# Changing a nanobody against a flavin reductase-like protein

The starting design is a 122-residue nanobody that rests all three CDR loops on a bacterial flavin reductase-like domain-containing protein. The binding verdicts here come from scoring predicted interfaces, so structures and outcomes alike are computed, not measured.

Target sequence: MLDEKAKKTMLRKIPHGLYICGVKDGENLNGFTVSWLMQSSFEPPLVVNCVKKDSGSHEMLKKNGVFSISFLEEGQKDLAAKFFKPQSRVGNKFEDVEFYEGEKTGCPIIKDSLGYVECQVVGSVEKGDHTVYVGEVISAGIHREGKALNLESTGWQYGG

Starting nanobody: EVQLQASGGGLVQAGGSLRLSCAASGSIYRIIIMAWYRQSPGKERELVAKSVAKYKYYADSVKGRFTISNDAAKNTVDLQMNSLKPEDTAVYYCNAYVRSLSSPRRRFYDVWGQGTQVTVSS

Structure prediction before any mutation:
Amino acid sequence: MLDEKAKKTMLRKIPHGLYICGVKDGENLNGFTVSWLMQSSFEPPLVVNCVKKDSGSHEMLKKNGVFSISFLEEGQKDLAAKFFKPQSRVGNKFEDVEFYEGEKTGCPIIKDSLGYVECQVVGSVEKGDHTVYVGEVISAGIHREGKALNLESTGWQYGG
Amino acid sequence: EVQLQASGGGLVQAGGSLRLSCAASGSIYRIIIMAWYRQSPGKERELVAKSVAKYKYYADSVKGRFTISNDAAKNTVDLQMNSLKPEDTAVYYCNAYVRSLSSPRRRFYDVWGQGTQVTVSS
Repeated sequence: MLDEKAKKTMLRKIPHGLYICGVKDGENLNGFTVSWLMQSSFEPPLVVNCVKKDSGSHEMLKKNGVFSISFLEEGQKDLAAKFFKPQSRVGNKFEDVEFYEGEKTGCPIIKDSLGYVECQVVGSVEKGDHTVYVGEVISAGIHREGKALNLESTGWQYGG
Repeated sequence: EVQLQASGGGLVQAGGSLRLSCAASGSIYRIIIMAWYRQSPGKERELVAKSVAKYKYYADSVKGRFTISNDAAKNTVDLQMNSLKPEDTAVYYCNAYVRSLSSPRRRFYDVWGQGTQVTVSS
């Protein structure tokens, strides 16, 4: 029998950041918070992005095979919270959060962030309540220097 | 080095169709994005269509009339142009955003093909 307390306790030891994933389908742009992101290769530069199923944003990502990641800074807990529910664009904003479209993918990039990567999907695994997307980094940019927002610093938990 | 060869241009009557092809050849590279641009006299080069992964982009002026597609058998990226208008008259260029496999510092960069003239008569 799986020790549920031990499983939950250990899985919550995995350190995570907080990021905004951007996706695009035609004129429809969505942004949503992700935490289960990691680098998985130097050459080619790959990331693993785990995206919760059963959302419109998941379907946009699956359909088009492109996404962006905006890197949040320490202190941006409230910005991250705005995107716990996927946000659809109005003009160049998600609510009051300004974005621009990435040059390579067209996916939305949050202006008020440390920087971004744009990715194309090169593989995926659909074996749980999150799809594991392997994305190749095809473009990147820096907006400012700062310390990355981590999940632990917020007091929130996502795991276990 | 990656080399791009665009072909399929020509003269066509308004309302007609043309299919442009862009073939890549040369050293070992991986192509990330394929795109078609056009340039009319006195105007800046404009993006017409782009393909990255499964995502396809079209300029508003050609949406519904032009289709970008891959032809795996020919190893080309094609632009099917239907319902052509005199305003579509331009030199059409294919462009690829590639990842170099032969550089000591692997990098991404753009490669451009030679233009192919499309002329649409009224």

Numbering is sequential along each chain, with no antibody scheme. In CDR1, R30 forms a salt bridge with target E136, while I32 and I33 lie against target I138 and K104. CDR2 runs along target residues 63 to 66. In CDR3, Y97 and F108 meet target I138, and R99 pairs with target E43.

All changes are to the nanobody. Each trial is made from and compared with the template, the best design so far.

## Trial 1: I31V, V52N

What follows from a shorter side chain in CDR1 and a polar one in CDR2?

The variant is a poorer predicted binder. I31 has no steady contact, whereas V52 rests against target V66. Losing that hydrophobic pairing may matter here, but the variant's pose is too uncertain to show what asparagine does instead.

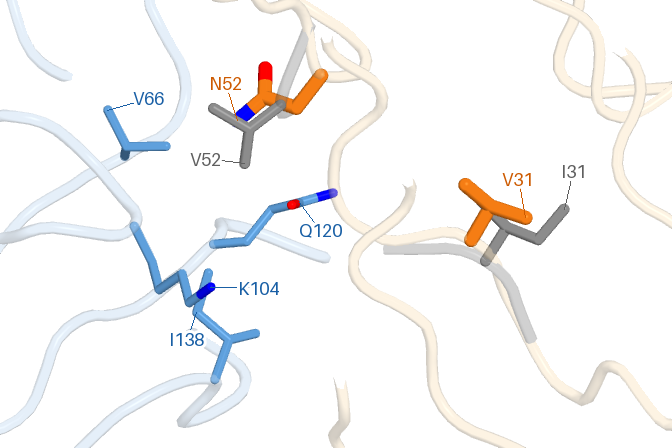
V52N and I31V near target V66, K104, Q120 and I138, with old side chains gray, new ones orange and target residues blue. Throughout, dashed lines are the polar contacts of just the one model drawn; the text counts only contacts that most of the models share.

## Trial 2: I32V, K50R, Y97S, F108D

How does the template take changes in all three loops?

It becomes far inferior by the score, with no reliable placement. I32, Y97 and F108 all meet target I138, and K50 hydrogen-bonds to the backbone of target E103. Shrinking the first two and putting a charge at 108 probably leaves the hydrophobic I138 poorly covered.

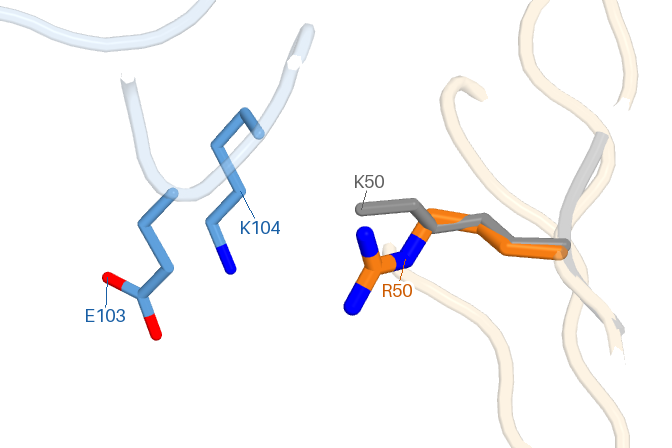
K50R, laid onto the template's pose, near target E103 and K104.

## Trial 3: I31V, V52N, R107G, F108I

What if the changes of trial 1 are joined by a glycine and an isoleucine in CDR3?

This is a far better predicted binder and becomes the template. N52 trades packing on target V66 for hydrogen bonds to target Q120 and the K104 backbone. I108 keeps the contact with target I138, while positions 31 and 107 still have no steady partner.

Elsewhere, R30 and the I32 backbone gain hydrogen bonds to target Q120, and Y29 settles against target P44. R99 leaves target E43 and now pairs with E136, while K50 and Y55 each lose a hydrogen bond to the target backbone. Comparison with trial 1 shows that R107G, F108I or both make the difference, perhaps by letting the loops reseat.

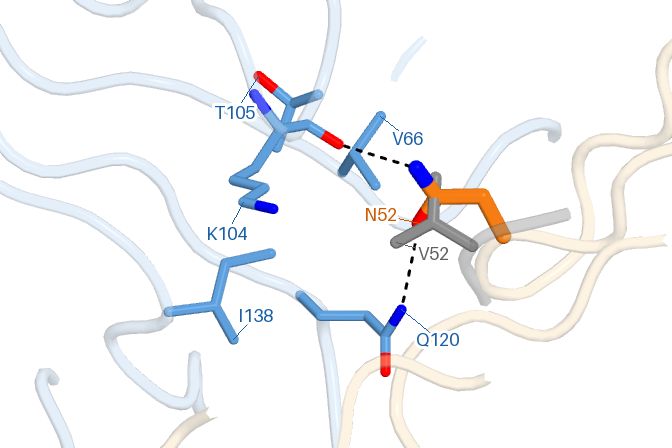
V52N near target V66, K104, T105, Q120 and I138.

## Trial 4: Y29Q, R30G, I32V, R99T

What comes of replacing two arginines along with two other CDR1 residues?

The result is a much poorer predicted binder whose pose is unresolved. In the template, R30 and R99 both form salt bridges with target E136, which neither glycine nor threonine can do. The smaller residues at 29 and 32 may also weaken packing on target P44 and I138.

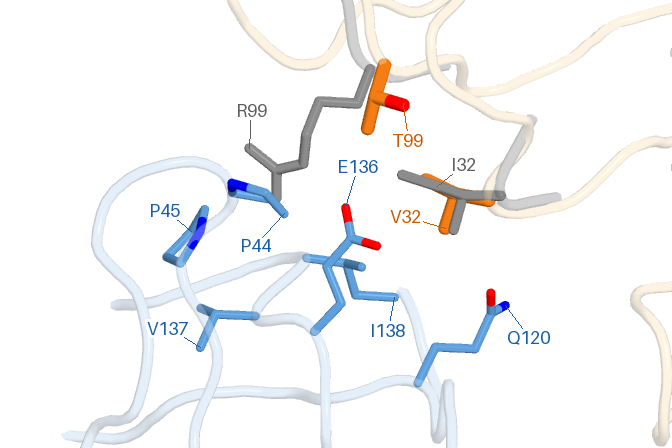
R99T and I32V, laid onto the template's pose, near target P44, Q120, E136 and I138.

## Trial 5: Y29L, K54S, L101G, I108K

How do three smaller residues and a new lysine fare?

By the score they are far inferior, and the docking is uncertain. K54 lies along target K63 and N64, and L101 against target E43. Serine could keep the backbone bond that K54 makes to N64, but offers less packing. Other suspects are the ring lost beside target P44 and the charge placed beside target I138.

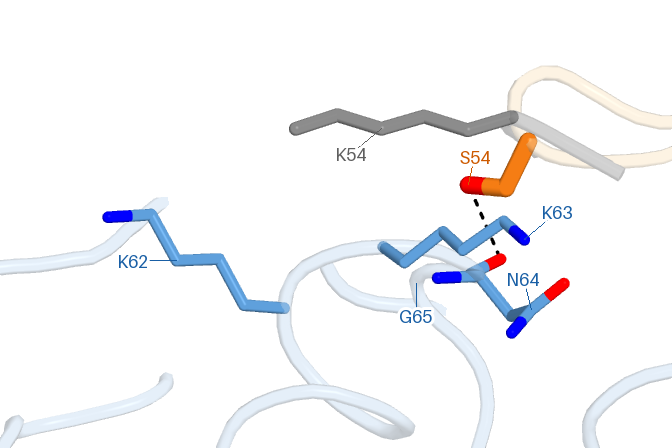
K54S near target K62, K63, N64 and G65.

## Trial 6: Y29R, I33N, Y97R, R99N

What happens when arginines replace two tyrosines and asparagines enter at 33 and 99?

Predicted binding is much poorer, with no dependable pose. Y97 lies against target K104, where an arginine would bring like charges together. Asparagine at 99 cannot keep the salt bridge to target E136, and position 29 loses the ring that meets target P44. I33 only grazes the target.

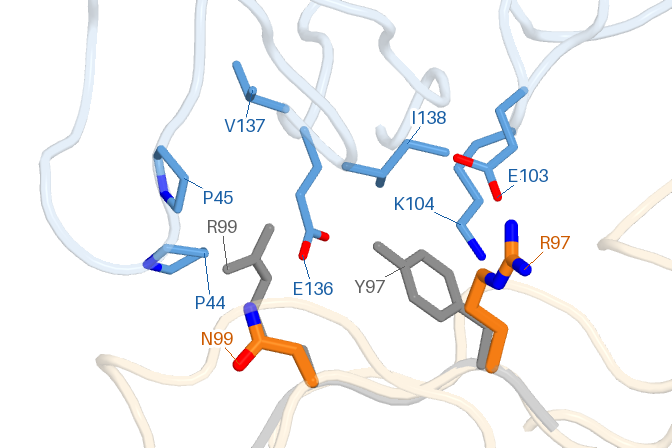
R99N and Y97R, laid onto the template's pose, near target P45, K104, E136 and I138.

## Trial 7: Y29W, R30Y, I32V, Y97Q

What is the effect of redistributing the aromatic rings while shortening residue 32?

The design is far inferior by the score and cannot be placed with confidence. Tyrosine at 30 lacks the charge that pairs with target E136, and glutamine at 97 has no ring to lay against target K104. Either could be costly, as could the altered fit of residues 29 and 32 on target P44 and I138.

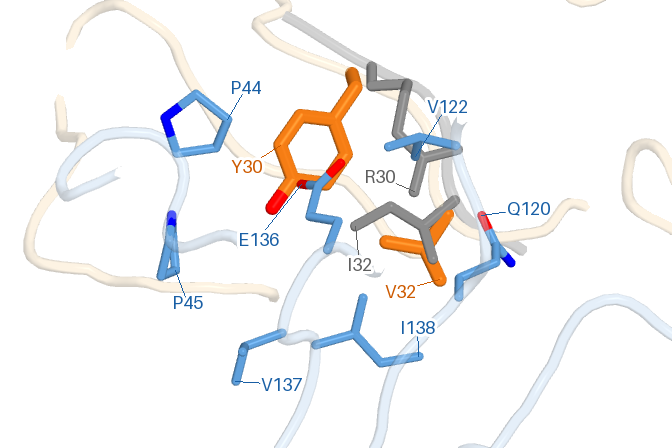
R30Y and I32V, laid onto the template's pose, near target Q120, V122, E136 and I138.

## Trial 8: N52Y, R99I

How does the template respond to a ring in CDR2 and a branched hydrocarbon in CDR3?

It turns into a far poorer predicted binder with no clear pose. Tyrosine may be too bulky where N52 bonds to target Q120 and the K104 backbone. Isoleucine can reproduce neither R99's salt bridge to target E136 nor a side-chain hydrogen bond to the V137 backbone.

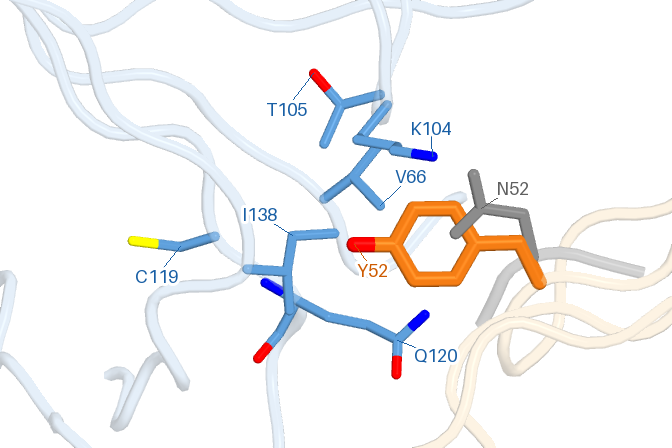
N52Y, laid onto the template's pose, near target V66, K104, T105 and Q120.

## Trial 9: I33V, A53E

What do a trimmed CDR1 residue and an acidic CDR2 residue bring?

They yield a much poorer predicted binder, without a trustworthy pose. A53 sits against target G65 and Q120, where a long, charged side chain may not fit. I33 only brushes target K104 and Q120, making A53E the likelier cause, though the two are not separated.

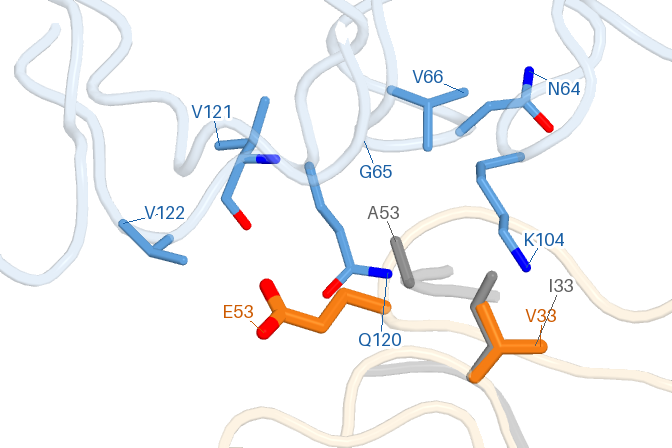
A53E and I33V, laid onto the template's pose, near target G65, V66, K104 and Q120.

## Trial 10: R30K, Y55H, Y97F, R99K

How do four fairly conservative changes compare?

The variant is far inferior by the score, and its placement is doubtful. Lysine keeps the charge at 30 and 99 but lacks arginine's reach and broad hydrogen-bonding group, which may matter around target E136. Phenylalanine lacks the hydroxyl that probably bonds Y97 to the backbone of target I138. Histidine offers a smaller ring to target K24 and N64.

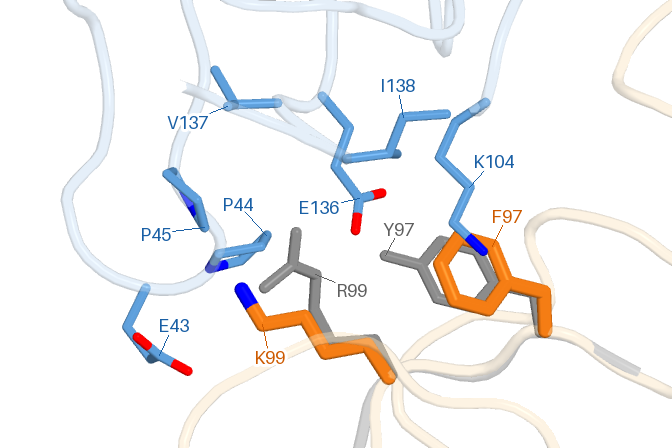
R99K and Y97F, laid onto the template's pose, near target K104, E136, V137 and I138.

## Trial 11: A53G, Y55E

What results from a glycine and a glutamate in CDR2?

The pair gives a better predicted binder, which becomes the template. Where Y55 simply rests on target K24 and N64, E55 forms a salt bridge with K24 and still touches N64. G53 gives up alanine's contacts with target G65 and Q120, N52 loses both hydrogen bonds, and K54 loses its bond to the backbone of target K62. The new charge pair may outweigh these losses, but neither change is tested alone.

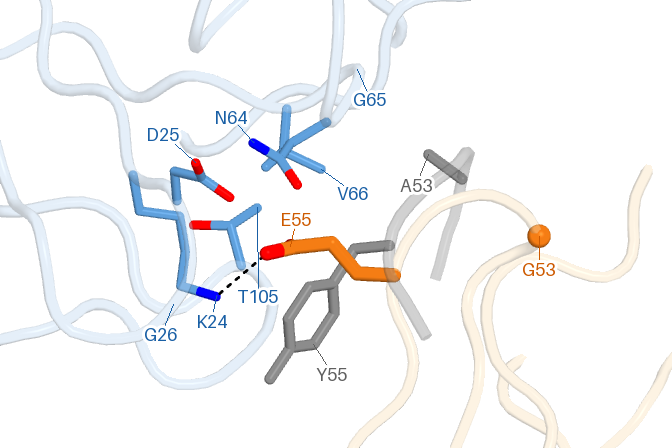
Y55E and A53G near target K24, N64, G65 and V66.

## Trial 12: N52F, K54Q, E55G, R99Q

What does reworking CDR2 along with residue 99 do?

It makes a far poorer predicted binder with no settled pose. Glycine at 55 removes the side chain facing target K24 and N64, and glutamine at 99 removes a charge facing target E136. Phenylalanine adds bulk where N52 only skims the target, and K54Q alters another contact with N64. The causes cannot be untangled.

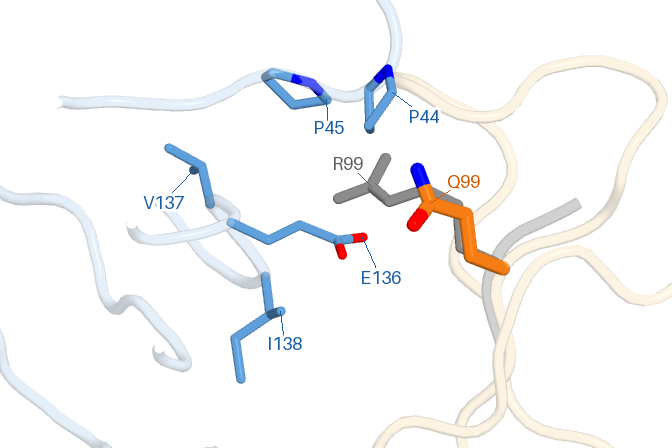
R99Q, laid onto the template's pose, near target P44, P45, E136 and V137.

## Trial 13: Y29K, I32S, I33M, L101G

How does the design fare with three new CDR1 side chains and a glycine in CDR3?

It is much inferior by the score, and its pose is unreliable. Serine could keep the backbone bond from residue 32 to target Q120, but would cover little of target I138. Y29 and L101 both touch target P44, and I33 touches target K104, so the loss may be spread over several packing contacts.

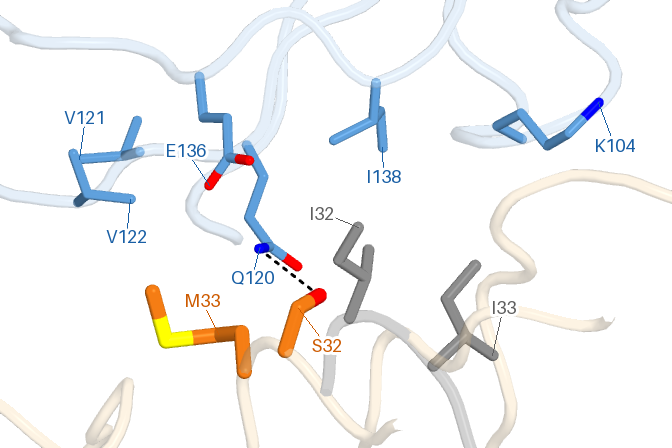
I32S and I33M near target K104, Q120, E136 and I138.

## Trial 14: I32V, E55Y, R106L, D110A

What follows when three charged residues turn neutral and residue 32 shrinks?

Predicted binding becomes far poorer, with no convincing pose. E55, R106 and D110 form salt bridges with target K24, E43 and K104 respectively, and none of the replacements can. Tyrosine serves at 55 in earlier templates, so it is unlikely to explain the whole drop. I32V again shortens a side chain on target I138.

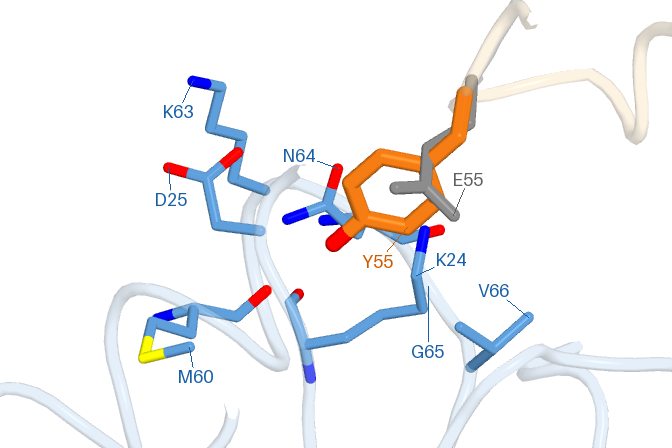
E55Y, laid onto the template's pose, near target K24, K63, N64 and V66.

## Trial 15: E55D, Y97S, L101S, R106Q

What comes of a shorter acid in CDR2 and three neutral polar residues in CDR3?

The variant is far inferior by the score and is not placed reliably. Serine at 97 removes the ring lying on target K104 and I138, a plausible major loss. Glutamine at 106 cannot form the salt bridge to target E43, S101 offers less surface to target E43 and P44, and D55 has less reach toward target K24.

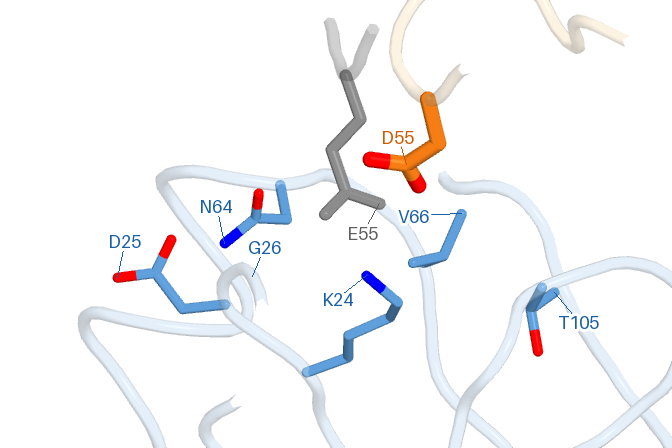
E55D near target K24, N64, V66 and T105.

## Trial 16: G53A, E55Q, K56R, L101A

How do two alanines, an amide and a lysine-to-arginine swap compare?

They make a better predicted binder, and it becomes the template. A53 regains contact with target G65 and Q120, N52 recovers its hydrogen bonds to target Q120 and the K104 backbone, and I32 now also packs against Q120. Q55 exchanges the salt bridge with target K24 for a hydrogen bond to target N64.

Position 56 has no steady contact before or after, and A101 loses leucine's packing on target E43 and P44. Neither that packing nor the K24 bridge is therefore essential here. The gain may come from the closer fit around Q120, though no single change can be credited.

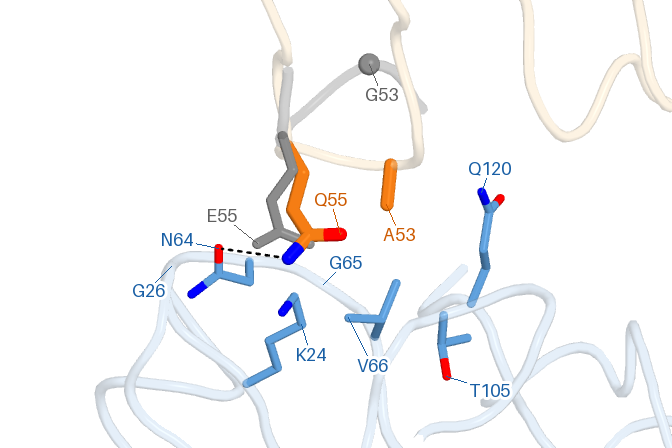
E55Q and G53A near target K24, N64, G65 and Q120.

## Trial 17: Y29V, K54G, Y97W, D110E

What happens with smaller residues at 29 and 54 and larger ones at 97 and 110?

The outcome is a much poorer predicted binder with an uncertain pose. Y97 and D110 both engage target K104, and enlarging them may upset that fit even though ring and charge remain. Valine at 29 offers less surface to target P44, and glycine at 54 has no side chain to lay along target K63 and N64.

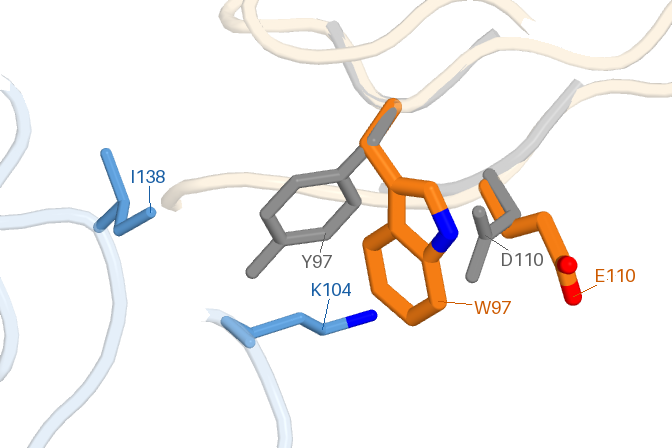
Y97W and D110E, laid onto the template's pose, near target K104 and I138.

## The resulting design

The design from trial 16 is the best overall, a far better predicted binder than the start, with a confidently modelled interface. It carries I31V, V52N, Y55Q, K56R, L101A, R107G and F108I.

Final nanobody: EVQLQASGGGLVQAGGSLRLSCAASGSIYRVIIMAWYRQSPGKERELVAKSNAKQRYYADSVKGRFTISNDAAKNTVDLQMNSLKPEDTAVYYCNAYVRSASSPRRGIYDVWGQGTQVTVSS

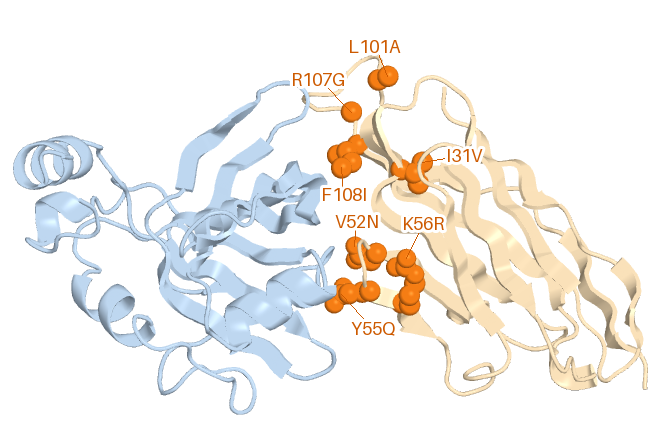
The whole final complex, with the target pale blue, the nanobody pale orange and side chains that differ from the start as orange spheres.

## What this target wants

The predictions favor hydrophobic cover for target I138, supplied by I32 and I108, and arginines at 30 and 99 for target E136. Target K104 is met by I33, the ring of Y97 and the charge of D110. At the loop holding target F42, E43 and P44, Y29 rests on P44, while the nanobody's P104 and R105 meet E43, the arginine through a salt bridge.

In CDR2, the favored arrangement has a compact polar N52 bonding to target Q120, a small residue at 53, and K54 pairing backbone to backbone with target N64. Glutamine or glutamate suits position 55, and position 101 can be as small as alanine.

The predictions argue against replacing R30, I32, Y97 or R99, even conservatively, and against bulk at 52 or 53 or charge at 108. Every trial makes several changes at once, so these preferences are inferred from combinations.